Engineer: The target is bacterial 6,7-dimethyl-8-ribityllumazine synthase: MKTTVDTSGLPRIERPRAIHILCSKWYPELVRSLTTTCEKVLRANGFTDVITHTLPGSLELPLAARDLLAEDREHAIDAIICFGVIVKGETYHFEMISNECIRGLGDVMHEFRRPVIVEVIPVTDIAHAAVRAADDEYNKGIEAAVAAIEMIAWRRRVTRT

The starting binder is an 87-residue minibinder: SSSSRIEEILRMLAQEARENPDRMSREYQEAVLELLDRYLKRVASSGSGSGSDESIEEFEALANLFAPYFSEQTLRQLMERFRRFLQ

Folding the sequences together gives this model.
């Protein structure tokens, strides 16, 4: 079943800060569609400072996220959003790369207490990733942007006390 | 470019099929059909309520990239979806 995410009624973020999008260079047609769709939703919701970084692969995403947050001394980053496509059988170490990527990004999120949204898509068939990356309402970039906005709003509300 | 990203993705999948024909599983073909159907829906929503000759030609060009690699069952499903679009 195809799923969509409602973008109406998203919380308004006062003084939005930067959003950094980190993506794998592999399968550029799919990743570009995900990142550009994500960026459109972010910009429609007031985020004007959206920076996209392309990394050698999904395994490099945790270190890149850690470096960005470790160097962000002034807390100028509201969230990091990660995209990648990992295809079983195209990648010698499919399960290892998928698990390490997710584990490492979770560690970074908890260590730095910032939203790190993960839309790294492990699939057995590239066509399944393509279904999630077409530039319509089923694009997973929409879901990623919504999750980032909702997490930023939630954290600003509960961590202000 | 003036091409949509769903068209770009379909062309990437067609290249994959050409280079790796073993990849054309039933699930692969079903995913391609879904994307072609979503392409048709985009064309219908951006047009005046019917496909233009240019839109029909573009769809046929995209579908023809896959026709040599589709099963006969998938070709029948493709033709049925296209007929529904033309109505």
């Amino acid at each position: 079943m195809k799923t969509t995410v409602d973008t109406s009624g998203l919380p308004r973020i006062e003084r939005p800060r930067a959003i950094h999008i980190l993506c794998s260079k592999w399968y550029p047609e799919l990743v570009r569609s995900l990142t550009t769709t994500c960026e459109k939703v972010l910009r429609a919701n007031g985020f004007t400072d959206v920076i996209t970084h392309t990394l050698p692969g999904s395994l490099e995403l945790p270190l890149a996220a850690r470096d960005l947050l470790a160097e962000d001394r002034e807390h100028a980053i509201d969230a990091i959003i990660c995209f990648g496509v990992i295809v079983k059988g195209e990648t010698y170490h499919f399960e290892m790369i998928s698990n390490e990527c997710i584990r490492g990004l979770g560690d970074v999120m908890h260590e730095f207490r910032r939203p790190v949204i993960v839309e790294v898509i492990p699939v057995t068939d590239i066509a399944h990733a393509a279904v999630r990356a077409a530039d319509d309402e089923y694009n997973k970039g929409i879901e990623a942007a919504v999750a980032a906005i909702e997490m930023i709003a939630w954290r600003r509300r509960v961590t202000r006390t | 470019s003036s091409s949509s990203r769903i068209e770009e993705i379909l062309r990437m999948l067609a290249q994959e099929a050409r280079e790796n024909p073993d990849r054309m599983s039933r699930e692969y073909q079903e995913a391609v059909l879904e994307l072609l159907d979503r392409y048709l829906k985009r064309v219908a929503s951006s047009g005046s309520g019917s496909g233009s000759d240019e839109s029909i030609e573009e769809f046929e060009a995209l579908a023809n990239l896959f026709a040599p690699y589709f099963s006969e069952q998938t070709l029948r499903q493709l033709m049925e979806r296209f007929r529904r679009f033309l109505q």

Where do they meet?

Analyst: Mainly along the target's stretch from Thr124 to Tyr138, and on a helix bearing its Glu29 and Leu30. The binder's first helix lays Ile9, Met12 and Leu13 against this surface, and its second adds Tyr28, Ala31 and Leu35. Around them, binder Arg23, Arg38 and Arg42 form salt bridges with target Glu90, Asp136 and Asp135, respectively. All structures and effects here are computed, and none has been confirmed by experiment.

Engineer: What does Asn20His/Arg23Lys/Arg42Ala do to the binder?

Analyst: The predicted effect is negative. Loop position 20 makes no lasting contact either way. Lys23 drops the salt bridge to target Glu90, and Ala42 gives up both the salt bridge and the backbone hydrogen bond to target Asp135. Binder Arg5 picks up a salt bridge to that aspartate, but binder Ile6 loses its contacts. The missing arginines are a plausible cause, though the substitutions can't be judged separately.

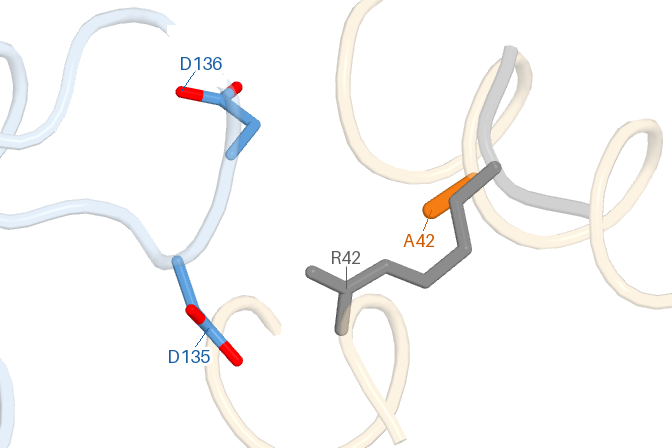
Arg42Ala near target Asp135 and Asp136, with the old side chain gray, the new one orange and target residues blue. These views use one predicted model apiece and draw its polar contacts as dashes; some don't hold up in repeat predictions, and the text doesn't count them.

Engineer: And Glu8Leu, in the first helix?

Analyst: It has a negative predicted effect against the starting design, which remains the running best. Neither glutamate nor leucine touches the target steadily, so the contacts don't explain the result.

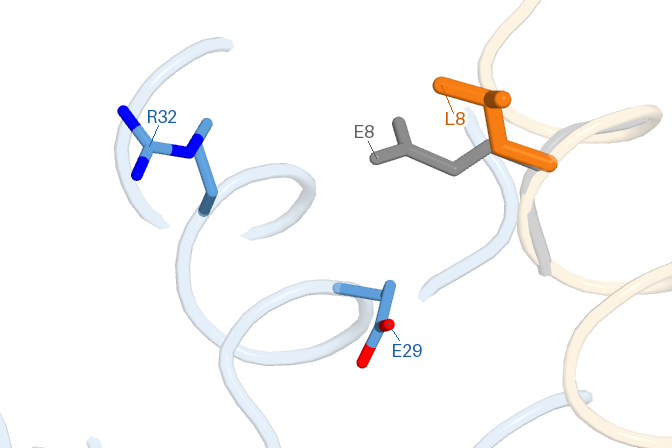
Glu8Leu beside target Glu29 and Arg32.

Engineer: How does Met12His/Leu35Phe/Arg42Tyr fare?

Analyst: The predicted effect is strongly negative, and the binder can no longer be placed reliably. Binder Met12 originally rests against target Glu29 and Leu30, Leu35 against target Ala130 and Val131, and Arg42 pairs with target Asp135. Rigid rings may fit these places poorly, but no single substitution can be blamed.

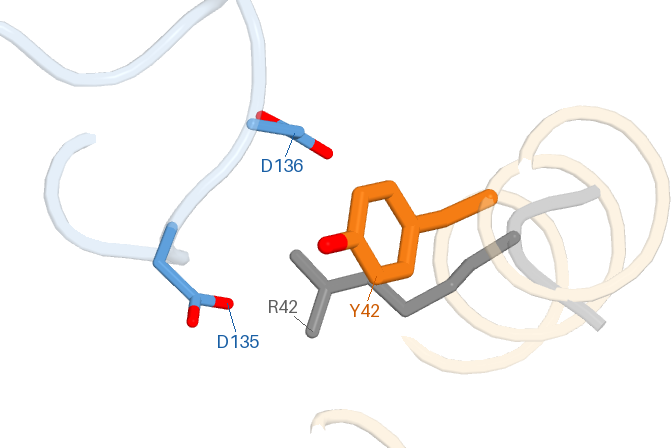
Arg42Tyr laid onto the earlier design's pose, with target Asp135 and Asp136.

Engineer: What about Glu8Ala?

Analyst: Negative, in the prediction. Ala8 only grazes target Glu29. Binder Arg5 gains a salt bridge to target Asp135 but loses its hydrogen bonds to target Thr36 and the Asp135 backbone. Since leucine also does worse, Glu8 may help indirectly, perhaps through its charge.

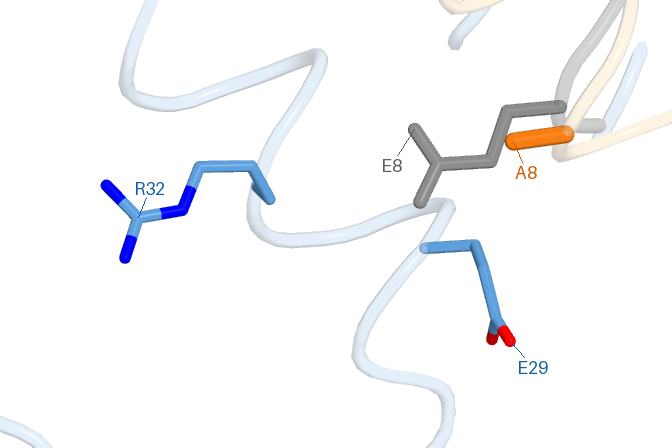
Glu8Ala with target Glu29 and Arg32.

Engineer: What comes of Ser25Thr?

Analyst: The predicted effect is neutral, so the running best stays. Both residues just brush target Asp125 from the binder's loop, and the extra methyl group finds no new partner.

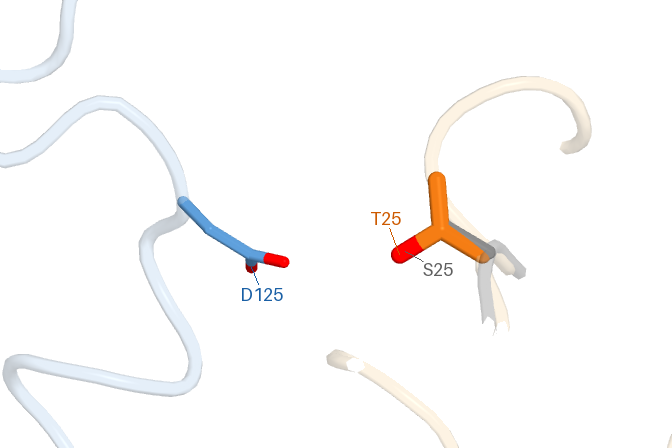
Ser25Thr next to target Asp125.

Engineer: And Ala31Val, in the second helix?

Analyst: That brings a large negative predicted effect, with no dependable placement of the binder. Ala31 sits against target Ala127. Valine branches right next to the backbone, which may crowd that close approach, and it is also less suited to a helix.

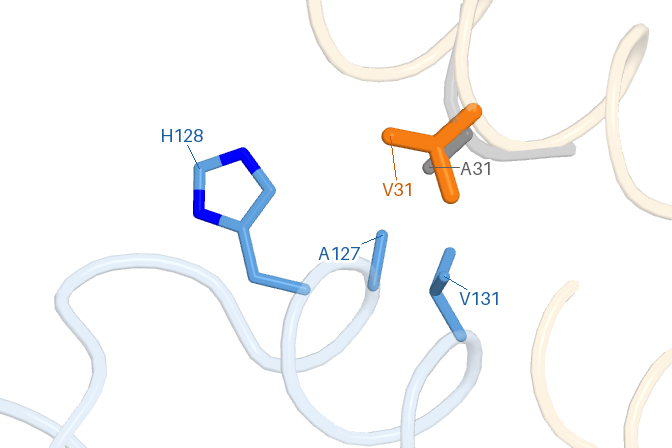
Ala31Val with target Ala127, His128 and Val131.

Engineer: How does the candidate with Arg38Trp compare?

Analyst: Its predicted effect is negative. Binder Arg38 pairs with target Asp136, donates a hydrogen bond to the backbone of target Val131 and leans against target Tyr138. Tryptophan touches target Val131, Ala134 and Asp135 but makes none of those polar links, and binder Arg5 loses hydrogen bonds too. Surface contact apparently can't replace a well-placed positive group here.

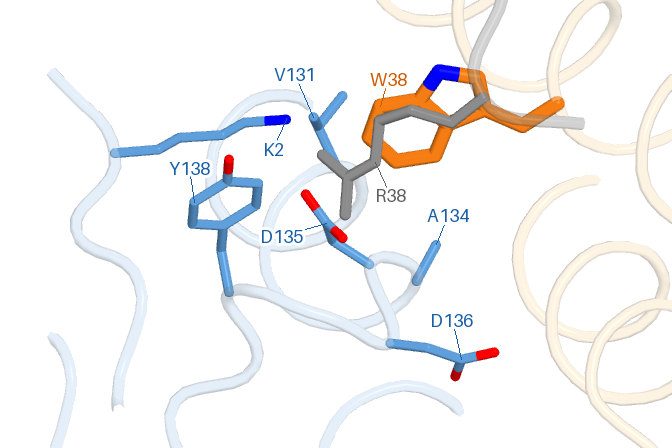
Arg38Trp among target Lys2, Val131, Ala134, Asp135, Asp136 and Tyr138.

Engineer: What happens with Tyr28Met?

Analyst: The effect is predicted to be negative. The tyrosine lies against target Asp125 and Ala127, whereas methionine only skims these and Ile126. Binder Leu13 loses contact with target Ala127, and binder Glu27 comes near target Asp125, where like charges would repel.

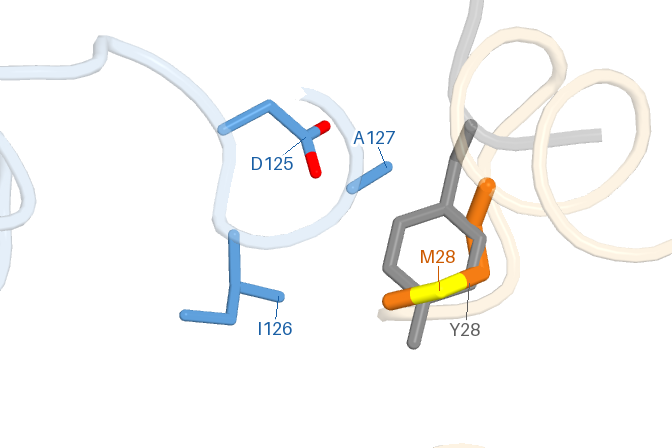
Tyr28Met with target Asp125, Ile126 and Ala127.

Engineer: And Leu35Met?

Analyst: Here the predicted effect is strongly negative, leaving the binder's position uncertain. Leu35 fits against target Ala130 and Val131. Methionine is also hydrophobic, but unbranched and more flexible, so leucine's shape seems to matter. That agrees with the earlier candidate containing Phe35.

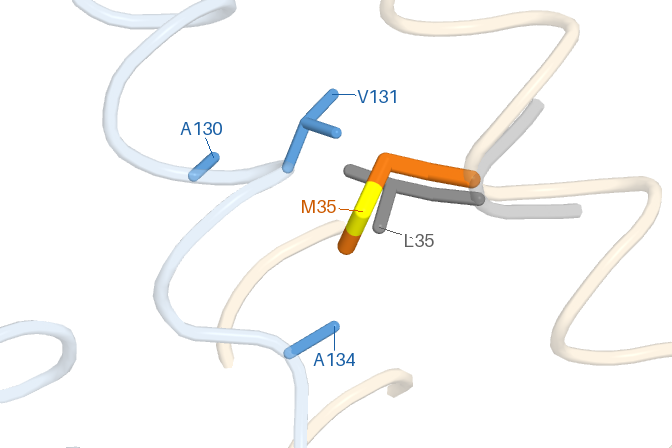
Leu35Met with target Ala130, Val131 and Ala134.

Engineer: What does Tyr28Leu give?

Analyst: A negative predicted effect. Leucine keeps the contact with target Ala127 but not with Asp125. Binder Leu13 and Leu35 slip away from target Ala127 and Ala130, respectively, and binder Glu27 again approaches target Asp125. A purely nonpolar side chain may be a poor neighbor for that aspartate.

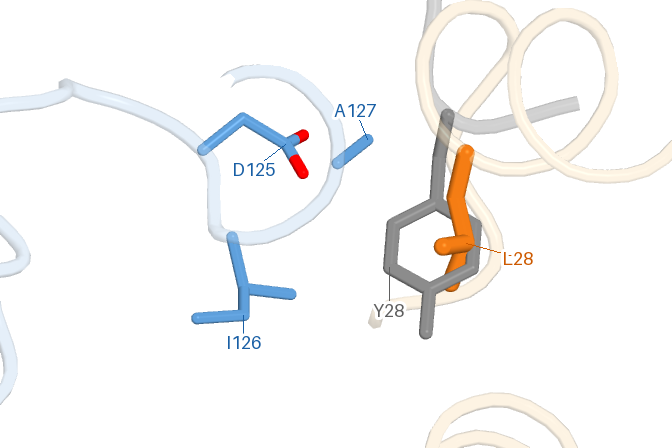
Tyr28Leu beside target Asp125, Ile126 and Ala127.

Engineer: How about Glu16His, in the first helix?

Analyst: The predicted effect is positive, and this candidate replaces the starting design as the running best. Glu16 has no stable partner, while histidine settles against target Ile126. Binder Tyr28 now reaches that isoleucine too, and binder Arg23 hydrogen-bonds to the backbone of target Lys88, although binder Arg5 loses its bond to target Thr36. The ring probably helps by covering hydrophobic surface, and removing a negative charge near target Glu90 may contribute.

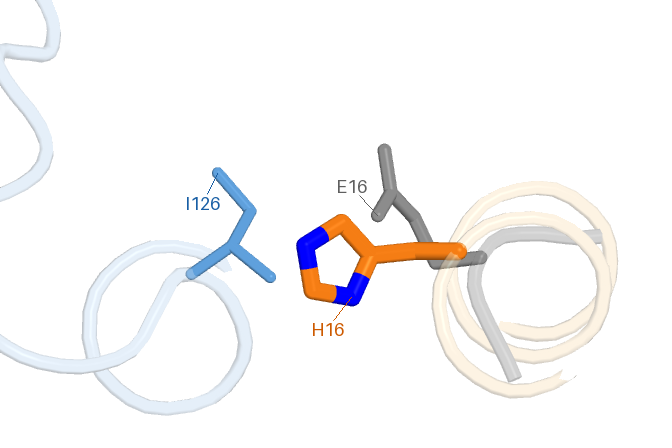
Glu16His with target Ile126.

Engineer: With His16 in place, what does Glu8Asp/Leu13Phe/Ser25Asp do?

Analyst: The prediction shows a large negative effect and no trustworthy arrangement of the complex. In the running best, binder Leu13 nestles among target Ile126, Ala127 and Ala130, where phenylalanine could be too bulky. Both new aspartates fall near target acids, position 8 by Glu29 and position 25 by Asp125. Crowding and repulsion are both possible, and this candidate can't distinguish them.

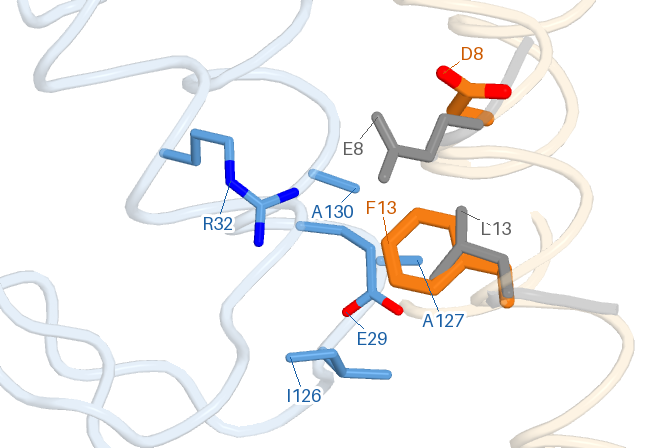
Leu13Phe and Glu8Asp laid onto the earlier design's pose, with target Glu29, Arg32, Ile126, Ala127 and Ala130.

Engineer: And Glu27Ser, in the second helix?

Analyst: Its predicted effect is positive, so Ser27 joins His16 in the running best. The glutamate makes only glancing contact with target His128, whereas serine forms a hydrogen bond to it. A short hydroxyl side chain seems to suit that distance, and it takes away a negative charge near target Asp125.

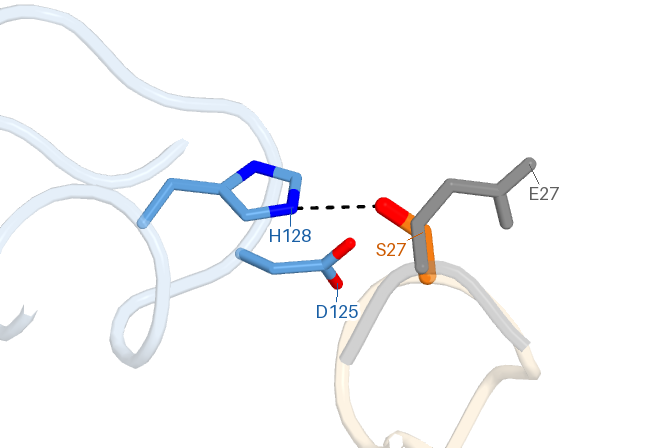
Glu27Ser with target Asp125 and His128.

Engineer: What is the result of Ile6Met/Gln15Arg/Tyr28Ser?

Analyst: Together they have a positive predicted effect, and all three enter the running best. Met6 lies against target Asp135 and Asp136, where isoleucine touched Ala134 and made a backbone hydrogen bond to Asp135. Arg15 forms a salt bridge with target Glu29, while glutamine had no steady partner. Ser28 trades the tyrosine's broad contact for a hydrogen bond to target Asp125. Binder Ile9 also shifts from target Ala133 toward Glu29.

None can be credited alone, but position 28 evidently needs no ring in this combination. Serine and tyrosine share a hydroxyl that methionine and leucine lack, which may suit the nearby aspartate.

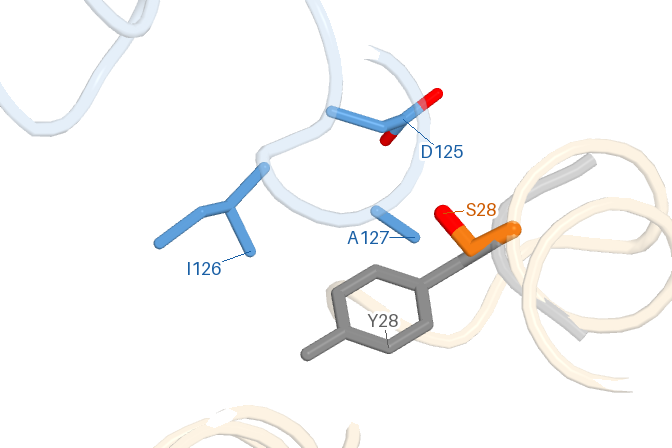
Tyr28Ser with target Asp125, Ile126 and Ala127.

Engineer: What about Arg15Lys/Ala31Phe/Glu34His?

Analyst: For this candidate the predicted effect is negative, and the running best stands. Lys15 loses the salt bridge to target Glu29. His34 still touches target Val131 but loses the glutamate's salt bridge to target Lys2. Phe31 spreads beyond target Ala127 to Asp125, His128 and Val131, while binder Ser27 loses its hydrogen bond to His128. The lost polar links may outweigh the added contact, though the causes aren't isolated. Since the complex still forms with phenylalanine, valine's trouble at position 31 is probably not size alone.

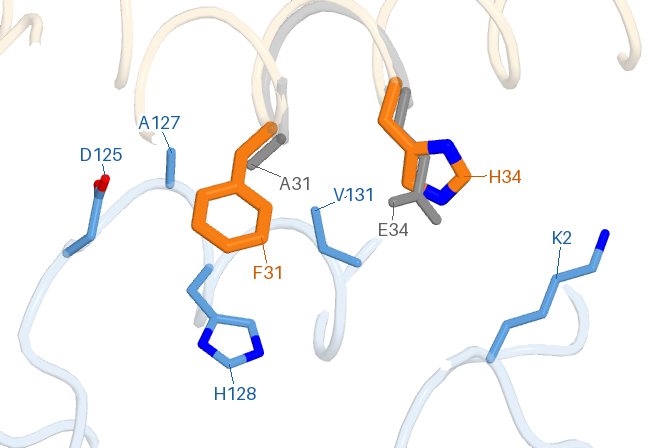
Ala31Phe and Glu34His with target Lys2, Asp125, Ala127, His128 and Val131.

Engineer: Which design is best overall?

Analyst: The one carrying Ile6Met/Gln15Arg/Glu16His/Glu27Ser/Tyr28Ser. Relative to the start, the predicted effect is strongly positive, and its interface is modelled with confidence. Its sequence is: SSSSRMEEILRMLARHARENPDRMSRSSQEAVLELLDRYLKRVASSGSGSGSDESIEEFEALANLFAPYFSEQTLRQLMERFRRFLQ

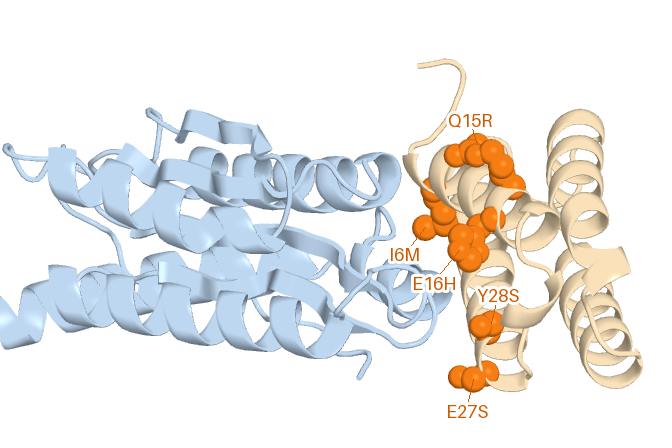
The whole final complex, with the target pale blue, the binder pale orange and side chains that differ from the start as orange spheres.

Engineer: So what does this target want from a binder?

Analyst: The predictions favor a closely fitted hydrophobic center. Binder Ile9, Met12, Leu13, Ala31 and Leu35 cover target Leu30, Ile126, Ala127, Ala130 and Val131. Histidine at binder position 16 extends that cover over Ile126 and, in the final design, hydrogen-bonds to target Glu90.

Around the center, they favor complementary charges: binder arginines at 15, 23, 38 and 42 for target Glu29, Glu90, Asp136 and Asp135, and binder Glu34 for target Lys2. Of these, only Arg38 is tested alone. Serines at binder positions 27 and 28 supply hydrogen bonds to target His128 and Asp125.

They disfavor valine at binder position 31 and methionine at 35 most clearly, and also tryptophan at 38 and leucine or methionine at 28. Binder Glu8 is best kept despite its scant contact. With less certainty, because the evidence comes from combined substitutions, they argue against phenylalanine in the center, lysine in place of the bridging arginines, and new acids beside the target's own.